# Fitting a minibinder to a hydrophobic patch with acidic edges

How do we cover a patch of aromatic and aliphatic side chains while also satisfying the carboxylates and backbone groups around it? That is the problem posed by this site on a SEC-C domain-containing protein from Enterococcus. Every structure and binding effect here is inferred by computation, not measured.

Here is the target: MFEKKKQLNQILNPWLHSFQKSSYYQELDPLEKKFALTVVKSYADFMLVDFDRLPKRWTKKETVTTLKKMLKNYADNDDHLYAAIPCLGTFFLFLESQGDLKNSDALINGLMDVEEKVLGINYNDEHLIALEEEALAFAKEMGLTFANVEEVHDYIAFFIANMDHLDEIRADIESLRPSESKQTKKKKTKSDPNLLCPCGSGKNFKECCGRFDNVIAFPNRLNQ

And here is the starting binder: SMEEFLEEIKREFDERGEKALEEKLEEVRREVSPISFEFILLMLYYRFPGDESFVRVVKRFLAR

Structure prediction before any mutation:
Amino acid sequence: MFEKKKQLNQILNPWLHSFQKSSYYQELDPLEKKFALTVVKSYADFMLVDFDRLPKRWTKKETVTTLKKMLKNYADNDDHLYAAIPCLGTFFLFLESQGDLKNSDALINGLMDVEEKVLGINYNDEHLIALEEEALAFAKEMGLTFANVEEVHDYIAFFIANMDHLDEIRADIESLRPSESKQTKKKKTKSDPNLLCPCGSGKNFKECCGRFDNVIAFPNRLNQ
Amino acid sequence: SMEEFLEEIKREFDERGEKALEEKLEEVRREVSPISFEFILLMLYYRFPGDESFVRVVKRFLAR
């Protein structure tokens, strides 16, 4: 135990120093900055003590259990409670940006699962994540561009609300054109079952899910 | 394909101007479901954002 705690500190201390200097840390709000190092240290300590896991072996399932324990410990301090998930998520994104962590998407999915169950925010559904990935894949196929994050959220919400009608929409469009013989190649490139699993390996996913507030709610229709 | 259809509509505007685009969009509105029409308009809006004159016409139809 003492030997592994020493190993943890040797790994974690340089990471925390680099994190504090990073743009990731600077983007945290004042309360998040106040608690960031305490939250990260607590997470790492629990992962080692409860699961015998150094950072190389941080996994989604154990992260979920650890975060639930941490949130119970913070239950009587709302500022600390609400800072925990943003701090950990931002730290995991920082580590991945430095090449020190390769599974940030899986760990962040775990954070979002806990946030949904404990804080009542309903956006960490594996089915919903797959629908969001499908919406983004369609946008890429169609060459769509978005001016800001609000437009991305509006598009995703609209696509999900209307995706059951997509075959009807395609048929309507074909009825307006002379004979159409082309087949889309979109469907045959998605055979990797890991893209359907909670690990969410898309790089755009960590930017979309890194916001932790991807919403199904359609805030405003485009009425401009 | 849907992409080619969107490009056809954009080309109508590029070649024949705003009035021709309005007439084309009214034709599409009559021939497809309301869901399909709204979807097409949003695709046009997001696909061609750099053409302000085109987007202005699309927005007028979205506002209806």

The binder has 64 residues, so any residue numbered above 100 belongs to the target. The binder's third helix supplies much of the interface. We compare each variant with its parent, the best design so far.

## Glu3 to Leu, Phe5 to Gln, Ile35 to Arg

In helix 1, Glu3 touches Met142 near the like-charged Glu141, while Phe5 lies against Ile173, Leu176 and Arg177. In helix 3, Ile35 meets His165.

Together, the substitutions are predicted to improve binding, and we keep them. Leu3 retains Met142, Gln5 hydrogen-bonds to the Leu176 backbone, and Arg35 bonds to Asn162 and His165. Less repulsion and new hydrogen bonds may outweigh the loss of polar links to Arg177.

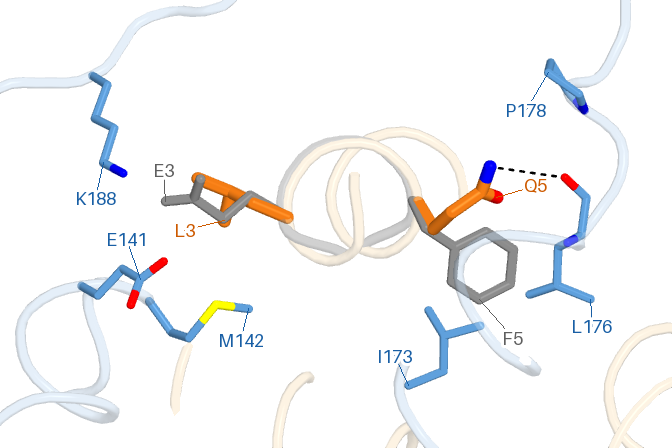
Phe5 to Gln and Glu3 to Leu, with old side chains gray, new ones orange, and target residues, including Glu141, Met142 and Leu176, blue. The close-ups each come from a single predicted structure, whose polar contacts are dashed; the discussion ignores those that don't recur across predictions.

## Glu31 to Gln, Arg64 to Gln

Glu31, in helix 2, rests on Leu176; the terminal Arg64 has no lasting partner on the target.

This pair is predicted to improve binding, and the variant becomes the parent. In a shifted pose, Gln31 keeps Leu176 and adds a hydrogen bond to the Arg177 backbone. An amide can donate where a carboxylate cannot, a plausible explanation, though Gln64 may also contribute.

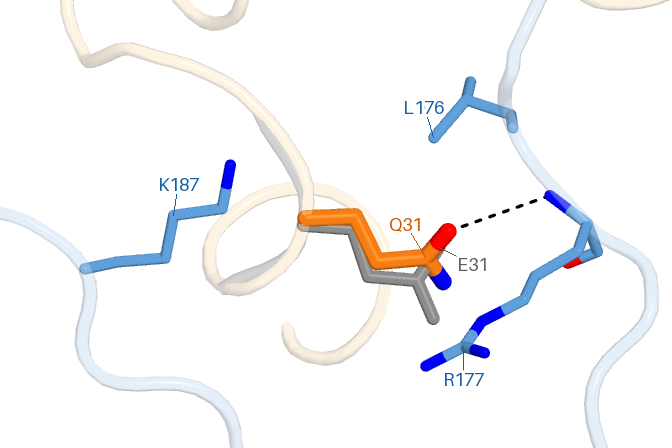
Glu31 to Gln beside the target's Leu176 and Arg177.

## Leu42 to Ala, Arg47 to Asn

Along helix 3, Leu42 leans on Phe158, and Arg47 hydrogen-bonds to the Met142 backbone.

Binding is predicted to be severely impaired, so the parent stays. The binder sits differently, with Ala42 grazing Met163, Leu166 and Ile169, and Asn47 meeting Asn162 and Phe218. Removing both original contacts may unseat the helix.

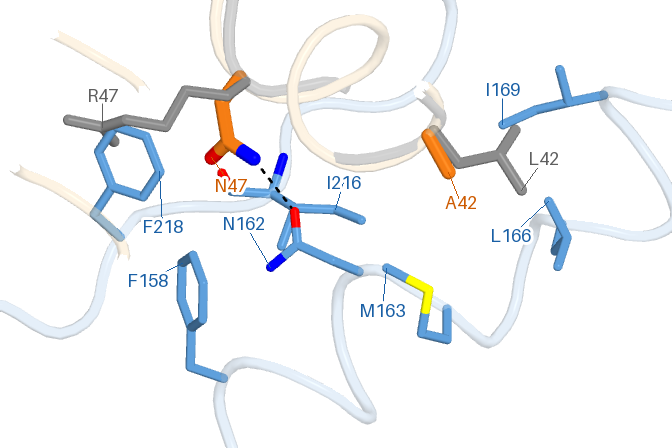
Arg47 to Asn and Leu42 to Ala, with the target's Phe158, Asn162 and Phe218.

## Gln31 to Glu, Phe39 to Val

Gln31 contacts Leu176 and the Arg177 backbone. Phe39, in helix 3, nestles among Phe138, Phe158, Leu166, Ile169 and Ile173.

The variant is predicted to impair binding greatly and is dropped. Glu31 loses the backbone hydrogen bond, and Val39 reaches only Phe158 and Ile169. Valine probably underfills the pocket, but we cannot separate the two losses.

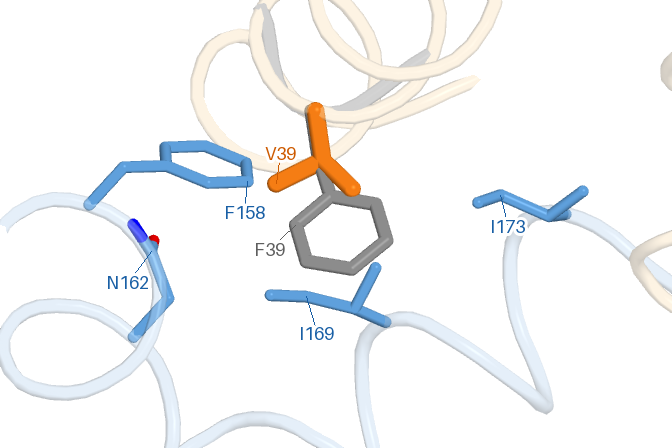
Phe39 to Val among the target's Phe158, Ile169 and Ile173.

## Ser1 to Glu, Val32 to Tyr, Ile40 to Val

Ser1 only brushes Glu174. Val32, in the loop before helix 3, touches Asp172 and Leu176, and Ile40, within that helix, touches Ile173.

These substitutions are predicted to impair binding sharply, and we keep none. Glu1 grazes Arg177, Tyr32 adds Ile173, and Val40 retains it, but Ser33 loses its backbone hydrogen bond to Asp172. The bulky ring may displace the loop, or the shorter valine may pack less well.

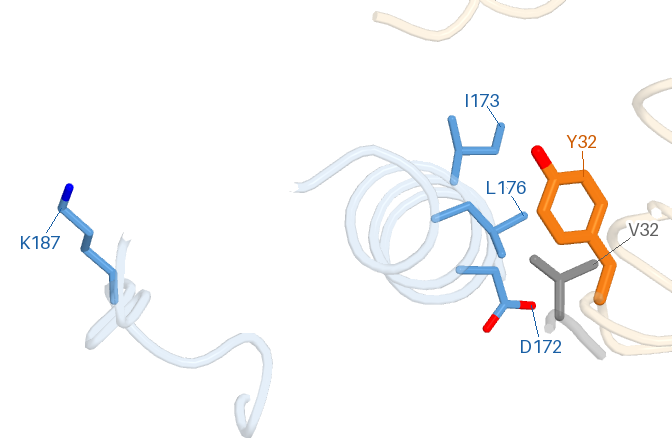
Val32 to Tyr beside the target's Asp172, Ile173 and Leu176.

## Glu38 to Phe, Leu42 to Val, Pro49 to Gly

Glu38 and Leu42 both meet Phe158 from helix 3, while Pro49, in the following loop, skims Thr145.

The prediction is greatly impaired binding, and the parent stands. No reliable pose emerges, so contacts cannot tell us why. Crowding by the new ring is one possibility.

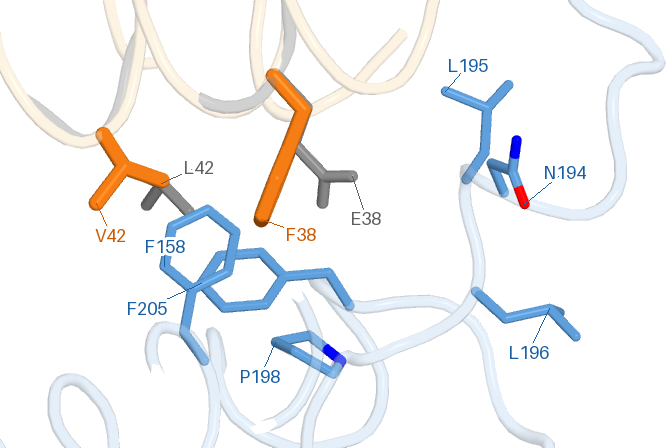
Glu38 to Phe and Leu42 to Val, overlaid on the parent's pose near the target's Phe158 and Leu195.

## Arg30 to Tyr, Glu38 to Leu, Met43 to Phe

Arg30, in helix 2, makes no persistent target contact. In helix 3, Glu38 touches Phe158, and Met43 lies against Leu144 and Tyr155.

This combination is predicted to impair binding severely, and we discard it. The binder cannot be placed with confidence. Perhaps a rigid ring fits poorly where methionine can bend, or position 38 needs its charge.

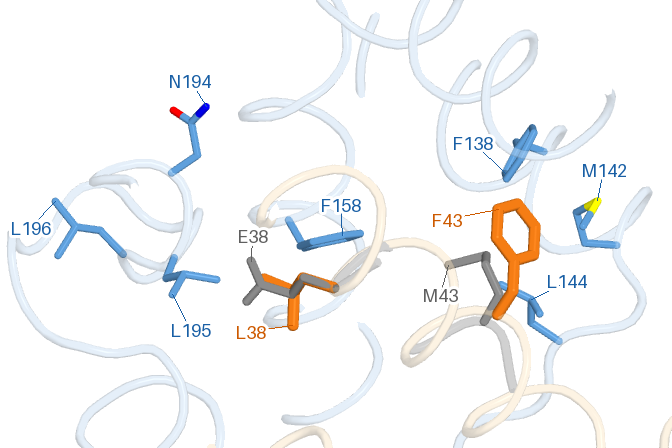
Met43 to Phe and Glu38 to Leu, overlaid on the parent's pose with the target's Phe138, Leu144 and Phe158.

## Glu8 to Arg, Val32 to Ile

Glu8, in helix 1, just reaches Pro178, and Val32 sits against Asp172 and Leu176.

Predicted binding is essentially unchanged, so we stay with the parent. Arg8 grazes Pro178 and Ser179, Ile32 keeps valine's partners, and Phe39 slips off Ile173. Both substitutions seem tolerated, although their effects could cancel.

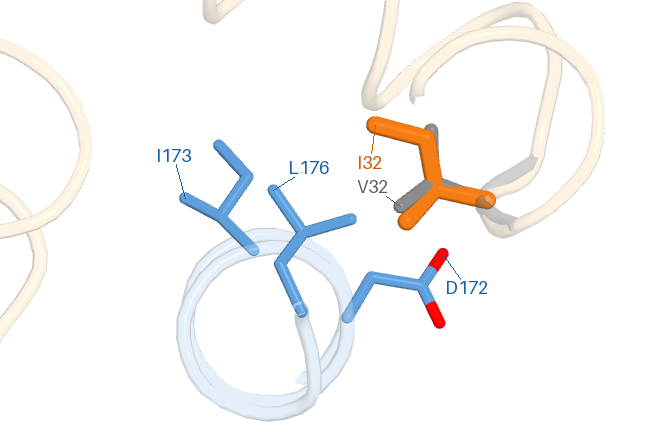
Val32 to Ile with the target's Asp172, Ile173 and Leu176.

## Leu3 to Ile, Arg30 to Val, Glu52 to Gln

Leu3 touches Met142, whereas Arg30 and helix 4's Glu52 have no regular target partners.

The variant is predicted to leave binding about the same and is not carried forward. Ile3 still meets Met142, the other two remain uninvolved, and Met2 gains Phe138. The interface chemistry probably changes too little to matter.

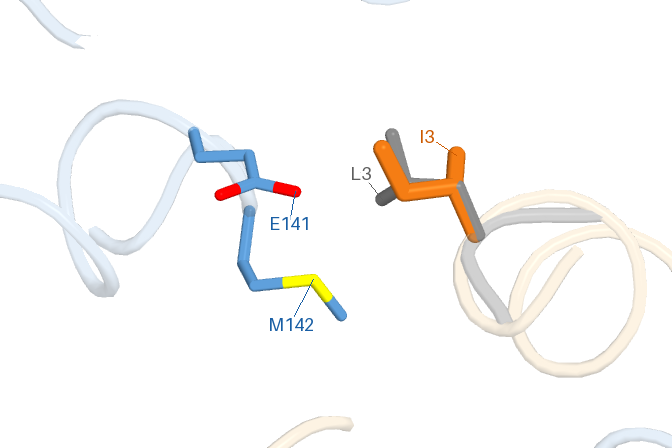
Leu3 to Ile beside the target's Glu141 and Met142.

## Ser1 to Asn, Gln5 to Tyr, Tyr46 to Ser

Ser1 brushes Glu174, and Gln5 engages Ile173 and Leu176. Tyr46, late in helix 3, fits against Leu144, Phe146, Glu151 and Tyr155, while its backbone hydrogen-bonds to Thr145.

Here binding is predicted to be greatly impaired, and the parent remains. There is no dependable pose to inspect. Losing the Tyr46 ring is a likely cause, although Tyr5 also removes a hydrogen-bonding amide.

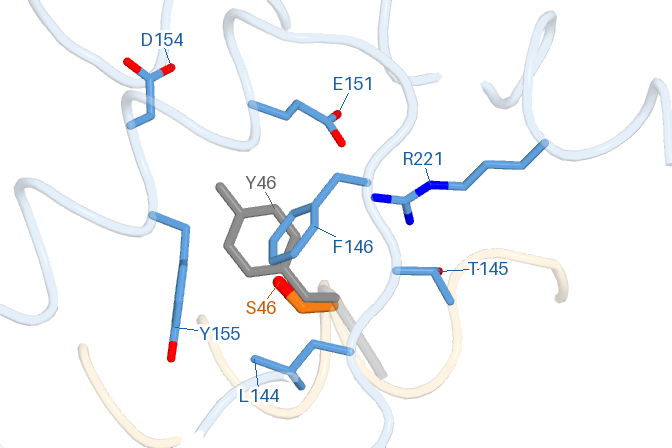
Tyr46 to Ser, overlaid on the parent's pose among the target's Leu144, Phe146, Glu151 and Tyr155.

## Val32 to Glu, Leu42 to Val

Val32 lies against Asp172 and Leu176, and Leu42 against Phe158.

The pair is predicted to impair binding sharply, so we set it aside. Val42 still reaches Phe158, but Glu32 puts a negative charge beside Asp172, and the hydrogen bonds from Gln5 to Leu176 and from the Ser33 backbone to Asp172 disappear. Repulsion is the likeliest explanation.

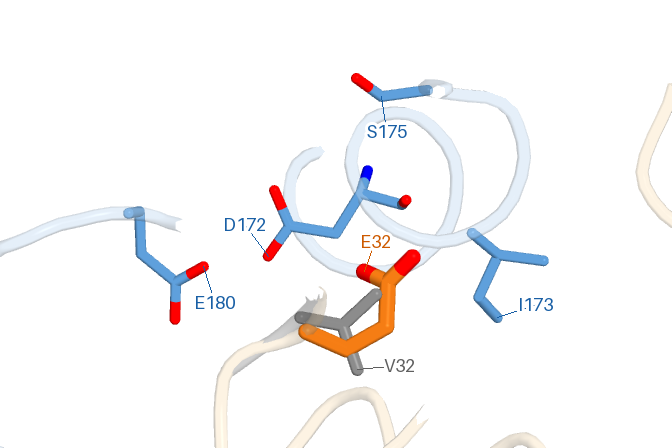
Val32 to Glu near the target's Asp172, Ile173 and Glu180.

## Gln5 to Met, Phe39 to Trp, Ile40 to Met

All three original residues touch Ile173. Gln5 also bonds to the Leu176 backbone, and Phe39 occupies its hydrophobic pocket.

Severely impaired binding is predicted, and we retain the parent. Without a trustworthy pose, we can only suspect that tryptophan overfills the pocket, or that the methionines give up useful shape and hydrogen bonding.

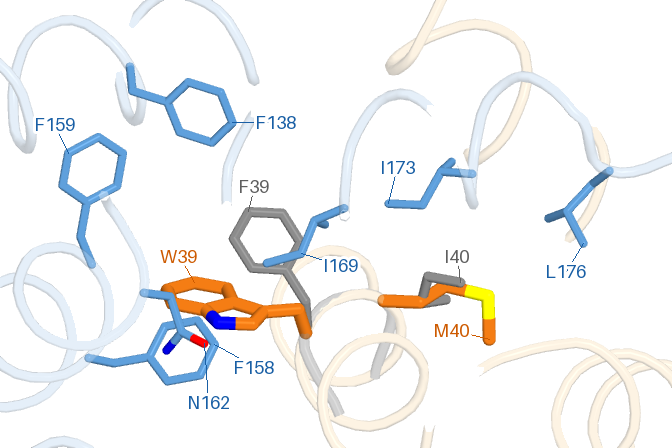
Phe39 to Trp and Ile40 to Met, overlaid on the parent's pose with the target's Phe138, Phe158 and Ile173.

## Ile40 to Leu, Arg47 to Trp

Ile40 rests on Ile173, and Arg47 donates a hydrogen bond to the Met142 backbone.

These changes are predicted to impair binding greatly, and neither is kept. The binder's placement is uncertain. Tryptophan may be unable to reproduce arginine's bond, and leucine's different branching may matter too.

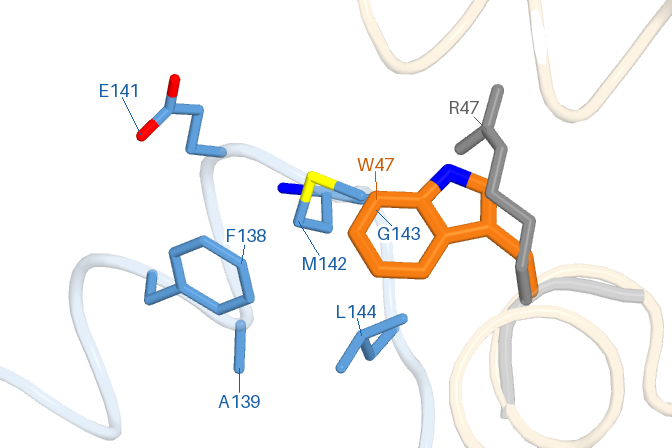
Arg47 to Trp, overlaid on the parent's pose near the target's Glu141, Met142 and Gly143.

## Val32 to Ile, Leu42 to Val, Pro49 to Gly

Val32 contacts Asp172 and Leu176, Leu42 contacts Phe158, and Pro49 skims Thr145.

The trio is predicted to improve binding, giving us a new parent. Ile32 and Val42 keep the same partners, Gly49 makes no lasting contact, and Phe39 loses Ile173 as the pose shifts. These contacts do not explain the gain. Notice, though, that each substitution has already appeared in a discarded variant. Their success here points suspicion at Phe38 and Glu32 in the earlier variants containing Val42.

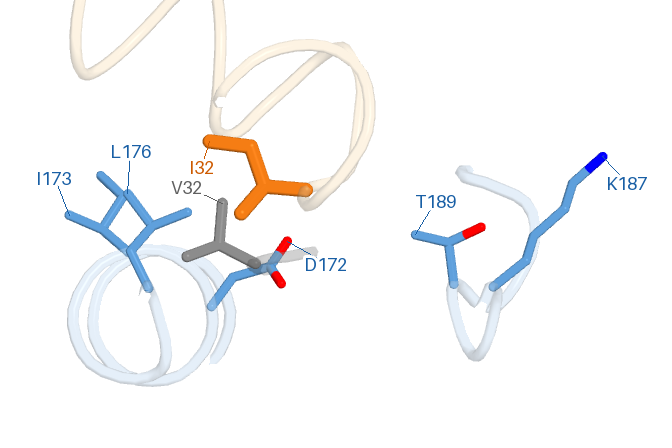
Val32 to Ile alongside the target's Asp172, Ile173 and Leu176.

## Glu38 to Gln, Phe39 to Leu, Val42 to Ile

All three positions touch Phe158, and Phe39 also reaches Phe138, Asn162, Leu166 and Ile169.

The variant is predicted to impair binding severely, and the parent holds. Gln38 and Ile42 still meet Phe158, but Leu39 keeps only Phe158 and Ile169. That echoes Val39 and suggests an underfilled pocket, though the other substitutions may share the cost.

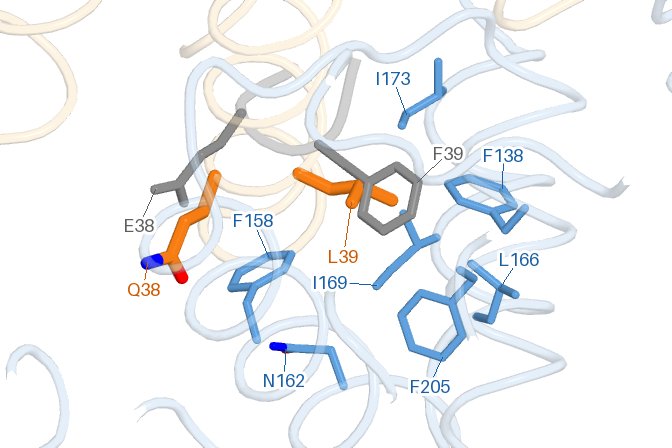
Phe39 to Leu and Glu38 to Gln among the target's Phe138, Phe158, Leu166 and Ile169.

## What this target wants

The best design comes from the Val32 to Ile, Leu42 to Val and Pro49 to Gly variant, which inherits Leu3, Gln5, Gln31, Arg35 and Gln64. Together, these are predicted to improve binding greatly over the start, with a confidently modelled interface.

Here is its sequence: SMLEQLEEIKREFDERGEKALEEKLEEVRRQISPRSFEFILVMLYYRFGGDESFVRVVKRFLAQ

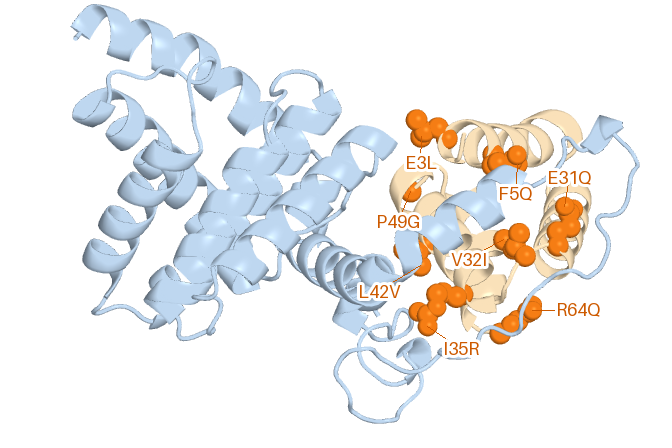
The whole final complex, with the target pale blue, the binder pale orange, and side chains that differ from the start as orange spheres.

The predictions favor an interface carried by helix 3: phenylalanine at 39 among Phe138, Phe158, Leu166 and Ile169, and tyrosine at 46 against Leu144, Phe146 and Tyr155. Nonaromatic hydrophobic side chains, Ile40, Val42 and Met43, support them, while Glu38 stays beside Phe158. Elsewhere, leucine or isoleucine suits position 3, and valine or isoleucine suits 32.

Around that core, the predictions favor hydrogen-bonding groups: glutamines at 5 and 31 near Leu176, serines at 33 and 36 for Asp172, Arg35 for Asn162, and Arg47 for the Met142 backbone.

They argue against acids beside Asp172 or Glu141, resizing Phe39, shrinking Tyr46, and adding rings at 32, 38, 43 or 47. Because every variant combines substitutions, each of these preferences remains an inference.